Target, an (S)-ureidoglycine aminohydrolase cupin domain-containing protein from Pseudomonadota: MTDFQTFAHLASIDLGEPEPKPTSISGDQFEASTTLWTSPDGALEVGVWECTPGRFTASRETNSETCHIVSGRVSLHGPDGRSEDVGPGEMLVLPKGWKGEWTIHEKTRKLYILHFEA

Starting binder, a 120-residue nanobody (VHH): QLQLVESGGGLVQPGGSLRLSCEASGFTFPIILMGWYRQAPGKQRELVAYIRIEGYTNYADSVKGRFTISRDNAKNTVYLQMNSLRPEDTAIYYCAKGGDDPDNDYFDYWGKGTPVTVSS

The predicted pose of the binder on its target:
């Protein structure tokens, strides 16, 4: 039957082997992630991600992303030139259609929720 | 070498149907995200539908209920069944695939397109 699920130790769960970040502008970044939960209809995905320092391009063409910074520090660079830092204990939302860049200032881990919007 | 090859376009009367196919080759499998875009004369390209490897599908409001996207993972092929076609569906239809980055959501490869004309 349907019941609640819990996920402990987000800061330390194993994400597997890091792989090169395909959209890295700096060319020296590695990322790893694991999916924790997917809704039955596939419209929501929850996971943990980690990335090494550098700068990369990012897009949300089919989905939006809500995430909480578990550790590390990042800057978001929006399409209008606005930038904002986000650190541990803080969260951010990238709406569907967003395009921009991230700077990873120190190894950063996030909990993310992807919503595949109609 | 990487290829997305569309087929199935053509001329059809309003209310008619067409089935588009797109076969992928040369990519690293599995392909997580595949979709269809269209571009009408004088308009910006728009996302029509997409399908993820686990079966999740999504559609633009303008085609919901009339178009159905599906995929055959064994053949690396995605289909777009277009029913109840209207003149405003006239466009070049492009197959697209998403990138392999688990953190990023973008289409990174496009086919050459297949034209669809809906006219009386």
């Amino acid at each position: 039957m349907t019941d609640f699920q819990t996920f402990a130790h987000l800061a330390s769960i194993d994400l597997g082997e890091p792989e090169p970040k395909p959209t890295s502008i700096s060319g020296d970044q590695f990322e790893a992630s694991t999916t924790l939960w997917t809704s039955p209809d596939g419209a929501l995905e929850v996971g943990v991600w980690e990335c090494t320092p550098g700068r990369f391009t990012a897009s949300r063409e089919t989905n939006s992303e809500t995430c909480h910074i578990v550790s590390g520090r990042v800057s978001l660079h929006g399409p209008d030139g606005r930038s904002e830092d986000v650190g541990p204990g803080e969260m951010l939302v990238l709406p569907k259609g967003w395009k921009g860049e991230w700077t990873i200032h120190e190894k950063t881990r996030k909990l993310y929720i992807l919503h595949f919007e109609a | 070498q990487l290829q997305l090859v569309e087929s199935g376009g053509g001329l059809v009367q309003p209310g008619g149907s067409l089935r588009l196919s797109c076969e992928a080759s040369g990519f690293t499998f599995p392909i997580i995200l595949m979709g269809w875009y269209r571009q009408a004369p004088g308009k910006q390209r728009e996302l029509v539908a997409y399908i993820r490897i686990e079966g999740y599908t999504n559609y633009a409001d303008s085609v919901k209920g009339r178009f159905t996207i599906s995929r055959d993972n064994a053949k690396n092929t995605v289909y777009l069944q277009m029913n109840s076609l209207r003149p405003e569906d006239t466009a070049i239809y492009y197959c697209a695939k998403g990138g392999d980055d688990p953190d990023n959501d973008y289409f990174d490869y496009w086919g050459k397109g297949t034209p669809v004309t809906v006219s009386s």

The site centres on the target's S59 to N63 stretch, with a charged patch around K21 and K110 and a more hydrophobic one around G42, A43 and F116. In the binder's CDR3, D101 and D103 form salt bridges to the lysine patch, while D105 hydrogen-bonds along the central stretch. In its CDR2, R52 pairs with target E45, Y56 lies against target F116, and N58 reaches the target's C-terminal end. Residues are numbered sequentially along each chain, not by an antibody scheme.

All structures and changes in binding described here come from computation, not from measurement. Each round mutates the parent sequence, meaning the best design so far, and is compared with it.

The Y106I variant is predicted to leave this binder better able to bind the target. In CDR3, the tyrosine rests against target T23 and E61, whereas isoleucine keeps only E61. Binder N104 now packs against T23, though it gives up a hydrogen bond to the backbone of target T57. Removing the ring may let the loop settle differently. Y106I joins the parent sequence.

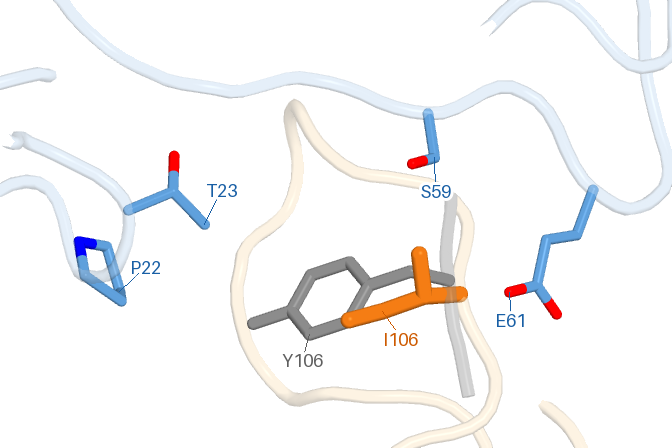
Y106I near target P22, T23, S59 and E61, with the old side chain gray, the new one orange and target residues blue. The close-ups each come from a single predicted structure, whose polar contacts are dashed; the description keeps to bonds found in a majority of the models.

Owing to I106L, the modelled complex weakens. Leucine only grazes target S59 and E61, and the backbone of binder F107 loses a hydrogen bond to E61, although binder N104 regains its bond to target T57. The two side chains are isomers, so shape is the likely cause: isoleucine branches closer to the backbone. I106 stays.

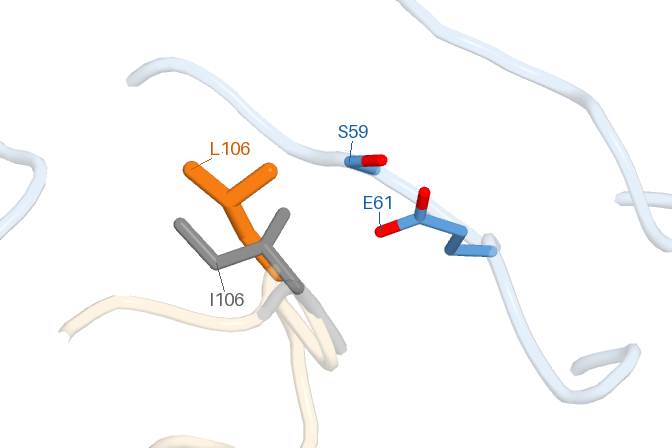
I106L beside target S59 and E61.

For F107V, the computed consequence is that binding worsens greatly. The parent's CDR3 phenylalanine lies against target T62 and bonds to target E61 through its backbone. The variant cannot be placed reliably on the target, so its contacts are unknown, but valine is plausibly too short to replace the ring. F107 is kept.

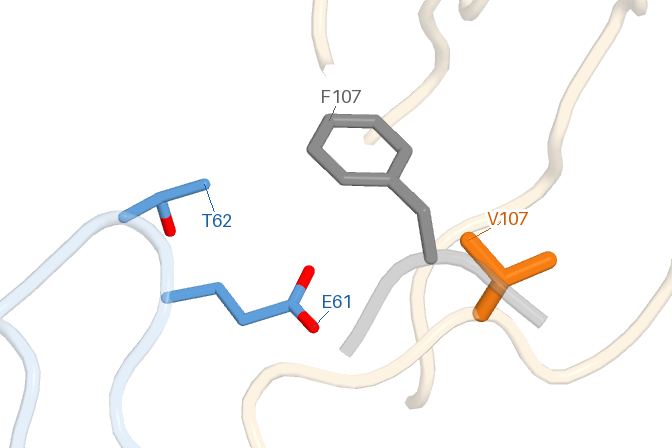
F107V with target E61 and T62.

The variant carrying P102L and I106E is expected to be far less able to bind, and no dependable model of its complex emerges. In the parent, P102 just brushes target S33 and I106 leans on target E61. Losing proline could loosen CDR3, and glutamate could be repelled by E61, but the effects cannot be separated. Neither mutation is kept.

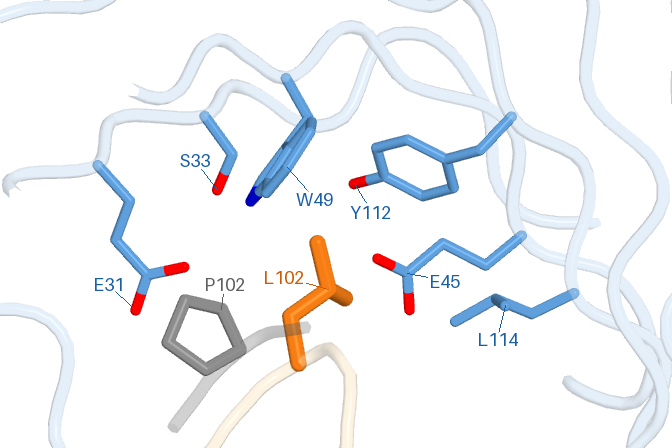
P102L among target E31, S33, E45, W49, Y112 and L114.

Owing to N58K, the complex is predicted to weaken sharply. The CDR2 asparagine hydrogen-bonds to the backbone of target E117 and touches target A118. A long, charged lysine may suit this spot less well, though the variant's binding mode is too uncertain to show why. The parent sequence is unchanged.

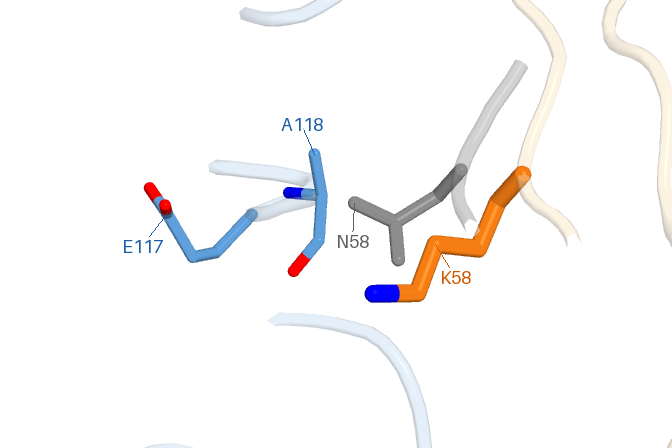
N58K next to target E117 and A118.

With N58D and D103N together, predicted binding becomes much worse, and the binder finds no well-defined position. The parent's D103 bridges target K21 and K110, and a neutral amide cannot make those salt bridges. N58D meanwhile puts an acid near target E117. Either could be responsible, and both are dropped.

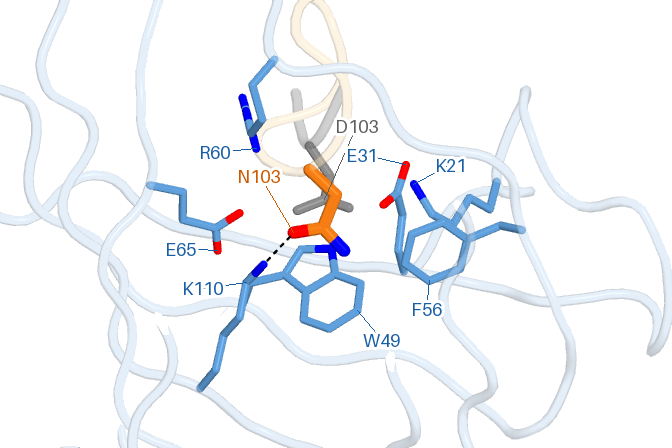
D103N surrounded by target K21, E31, W49, F56, R60, E65 and K110.

The L33F variant is predicted to leave the binder less able to bind. This CDR1 leucine makes only glancing contact with target T62, and where phenylalanine would sit is unresolved. A rigid ring might crowd its neighbours, but the contacts do not explain the loss. L33F is set aside.

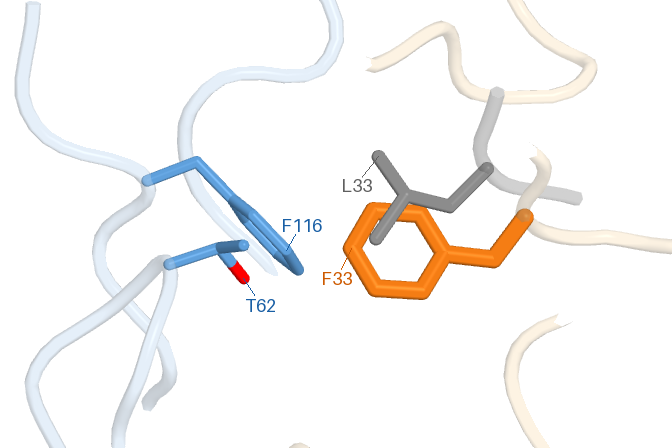
L33F near target T62 and F116.

Owing to Y56F and P102Q, the computed complex weakens greatly and has no trustworthy arrangement. Y56F removes the CDR2 hydroxyl that bonds to the backbone of target F116. P102Q replaces a proline that scarcely reaches target S33 but may hold CDR3 in shape. This round alone cannot assign the blame, and the pair is not carried forward.

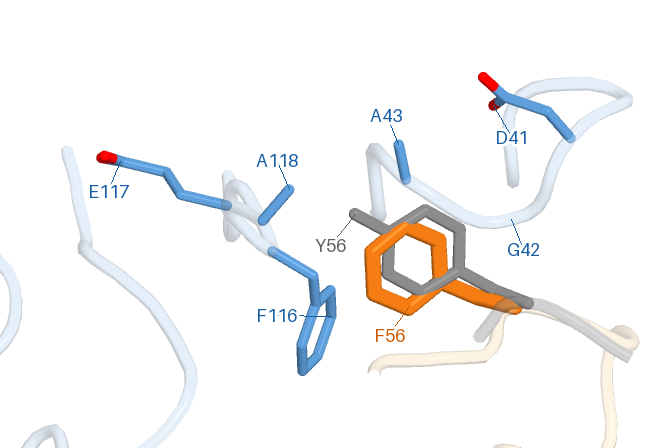
Y56F with target D41, G42, A43, F116, E117 and A118.

When Y56F, G98D and I106K are combined, predicted binding improves. Binder F56 loses the hydroxyl's hydrogen bond but extends its packing from target G42, A43 and F116 to E117 and A118. In CDR3, position 98 has no persistent target contact before or after, and K106 rests on target E61 as isoleucine does. Binder D101 gains a hydrogen bond to target T23. All three mutations enter the parent sequence, with none isolated here. That Y56F is tolerated points toward P102Q as the trouble in the previous round.

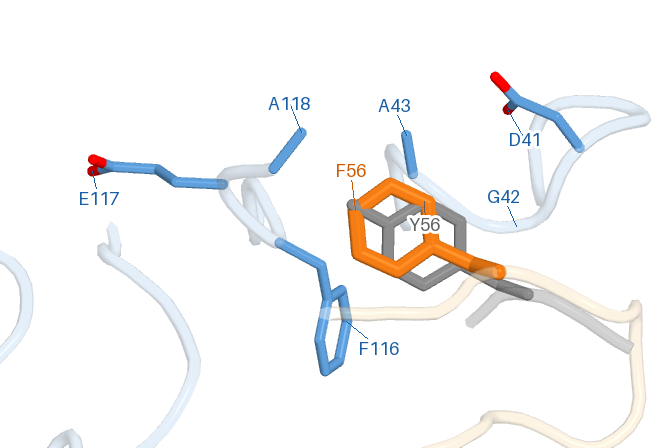
Y56F against target D41 to A43 and F116 to A118.

The variant with L33M and K106V is expected to be better able to bind the target. Methionine packs against target T62 and F116, where leucine hardly reaches T62, perhaps because a flexible, unbranched chain can extend into the gap. Valine keeps the contact with target E61. Binder D101 and D103 both gain packing on target K21, while D101 and N104 lose contacts with target T23. The gain belongs to the pair, and both join the parent sequence.

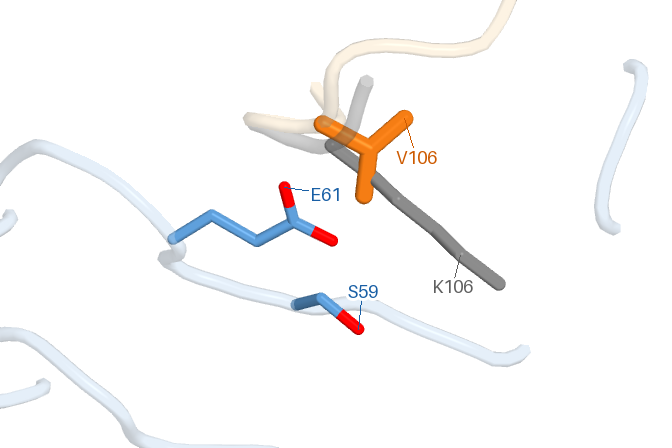
K106V beside target S59 and E61.

Owing to M33L, D103N and N104S, the modelled complex becomes much weaker. Binder L33 keeps target F116 but lets go of T62, and the hydrogen bond from binder position 104 moves from the backbone of target S59 to that of T57. Binder N103 gains a hydrogen bond to target W49 but has no salt bridges to K21 and K110. Their loss is a likely contributor, even though the amide escapes the nearby negative charges of target E31 and E65. None of the three is kept.

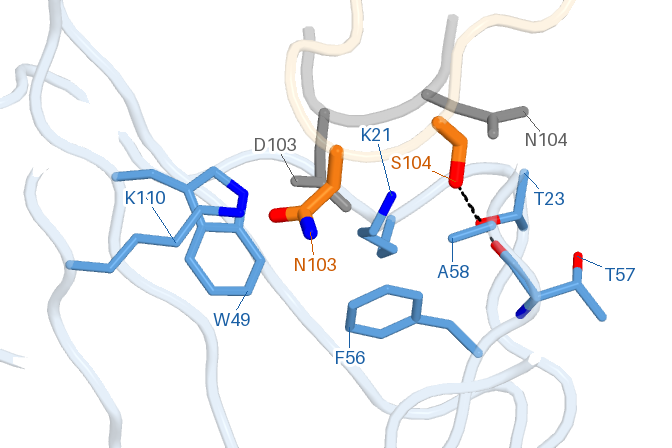
D103N and N104S with target K21, T23, W49, F56, T57, A58 and K110.

In the case of R52G, computed binding worsens severely. The CDR2 arginine forms a salt bridge with target E45, hydrogen-bonds to the backbone of target G42 and lies against target F116. Glycine has no side chain for any of these jobs, which probably explains why the variant has no convincing bound structure. R52 stays.

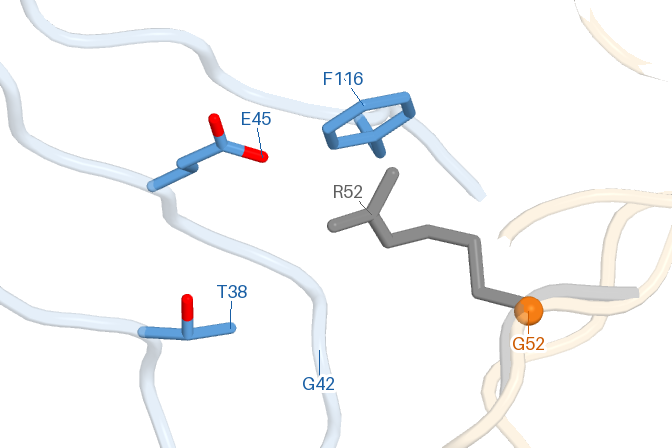
R52G, laid onto the parent's pose, with target T38, G42, E45 and F116.

The F56Y variant is predicted to be less able to bind. Tyrosine restores the hydrogen bond to the backbone of target F116 but gives up packing on target E117 and A118, and binder Y50 loses its bond to the backbone of target T62. This single mutation isolates the hydroxyl, and suggests that its hydrogen bond is worth less than the contacts it displaces. The binder keeps F56.

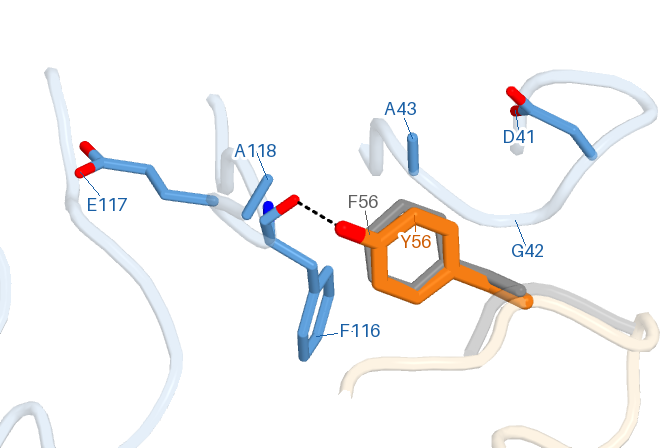
F56Y with target D41, G42, A43, F116, E117 and A118.

Owing to E54L, F56H and D103M, the complex is expected to weaken greatly. In CDR2, L54 loses touch with target T38, and H56 bonds to the backbone of target F116 but loses D41, G42 and E117. Binder M103 packs against target W49, K110 and Y112 without salt bridges, and binder D101 loses its own bridge to target K21. Hydrophobic contact seems a poor substitute for charge pairing here, although any of the mutations may contribute. All are discarded.

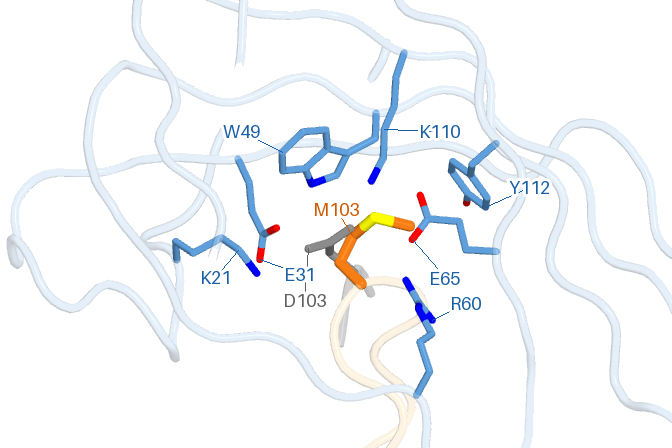
D103M among target K21, E31, W49, R60, E65, K110 and Y112.

When N58K is made in the current parent sequence, predicted binding worsens. Lysine trades the hydrogen bond to the backbone of target E117 for one to A118, against which it also packs, and brings its positive charge close to target K96. Binder Y50 and D101 lose contacts while P102 and D103 gain some. Repulsion from K96 would fit both rounds with this lysine so far. N58 remains.

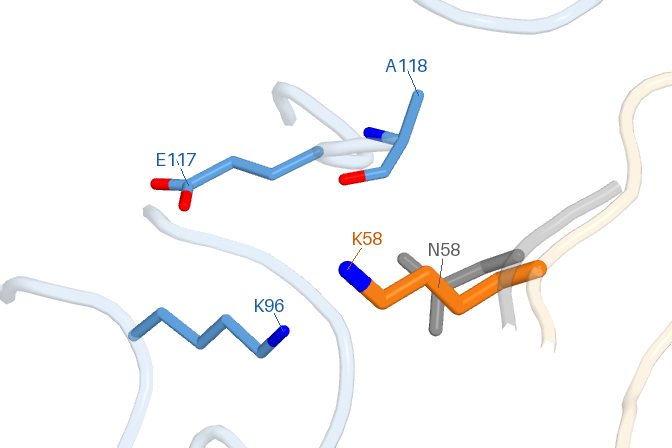
N58K near target K96, E117 and A118.

The variant combining N58K and D105L is predicted to be far less able to bind. Binder K58 again sits near target K96. The parent's D105 makes a web of hydrogen bonds with target S59, E61, T62 and N63, and leucine abandons all of it, touching only target F116. Since N58K alone costs less in this parent, D105L probably accounts for the extra loss. Neither is retained.

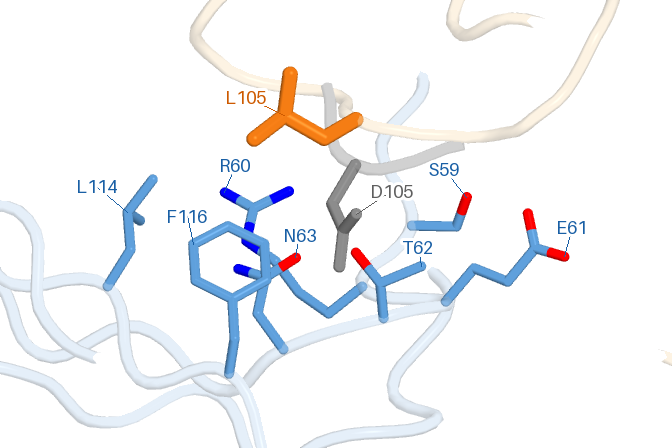
D105L with target S59 to N63, L114 and F116.

Owing to D105S, the modelled complex weakens. Serine preserves the backbone pairing with target S59 and E61, the packing on R60 and a hydrogen bond to N63, but loses the other bonds along E61 to N63. A new salt bridge between binder D103 and target R60 does not make up the difference. A lone hydroxyl apparently cannot gather as many donors as a carboxylate, so D105 stays.

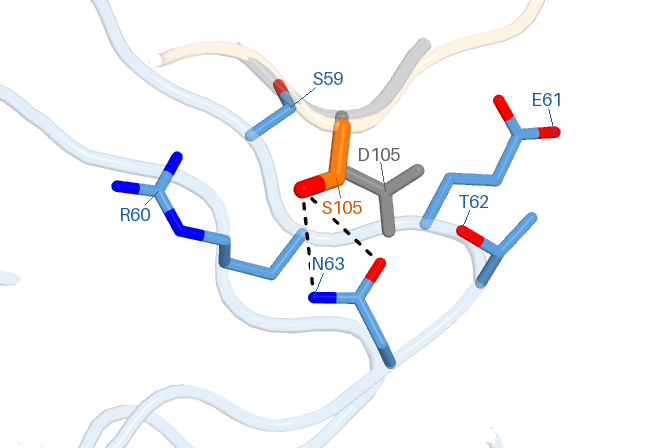
D105S along target S59, R60, E61, T62 and N63.

The best design overall carries L33M, Y56F, G98D and Y106V relative to the start. It is predicted to bind far better than the starting binder, and its interface is modelled with confidence.

Its sequence: QLQLVESGGGLVQPGGSLRLSCEASGFTFPIIMMGWYRQAPGKQRELVAYIRIEGFTNYADSVKGRFTISRDNAKNTVYLQMNSLRPEDTAIYYCAKDGDDPDNDVFDYWGKGTPVTVSS

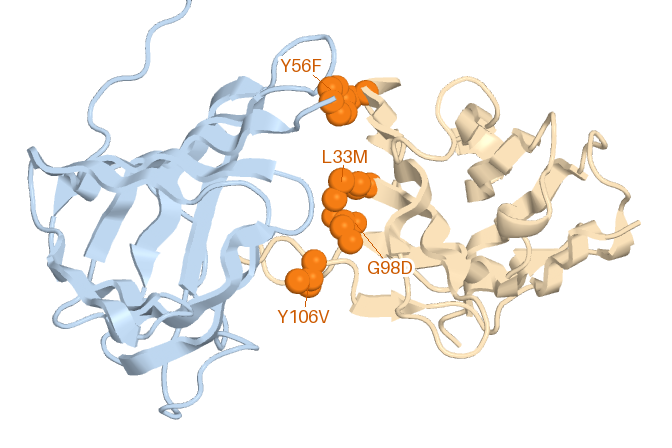
The whole final complex, with the target pale blue, the binder pale orange and side chains that differ from the start as orange spheres.

The predictions favor a binder with two aspartates in CDR3: D105 to hydrogen-bond along target S59 to N63, and D103 to pair with target K21 and K110, supported by binder D101. The evidence for D105 is direct, while D103 is only ever changed alongside other residues. They also favor a large ring at binder position 107 against target T62. At position 106, isoleucine does better than tyrosine or leucine against target E61, and lysine and valine each appear in improved combinations.

Around target F116, the predictions favor arginine at binder position 52 to pair with target E45, phenylalanine over tyrosine at 56, and a neutral asparagine at 58. Methionine at binder position 33 reaches both target T62 and F116, though neither it nor D98 is tested alone. Choices to avoid in the binder are lysine at 58, phenylalanine at 33, and cutting back the side chains at 52, 105 or 107. Every combination that replaces binder P102 or D103 is also predicted to bind far worse.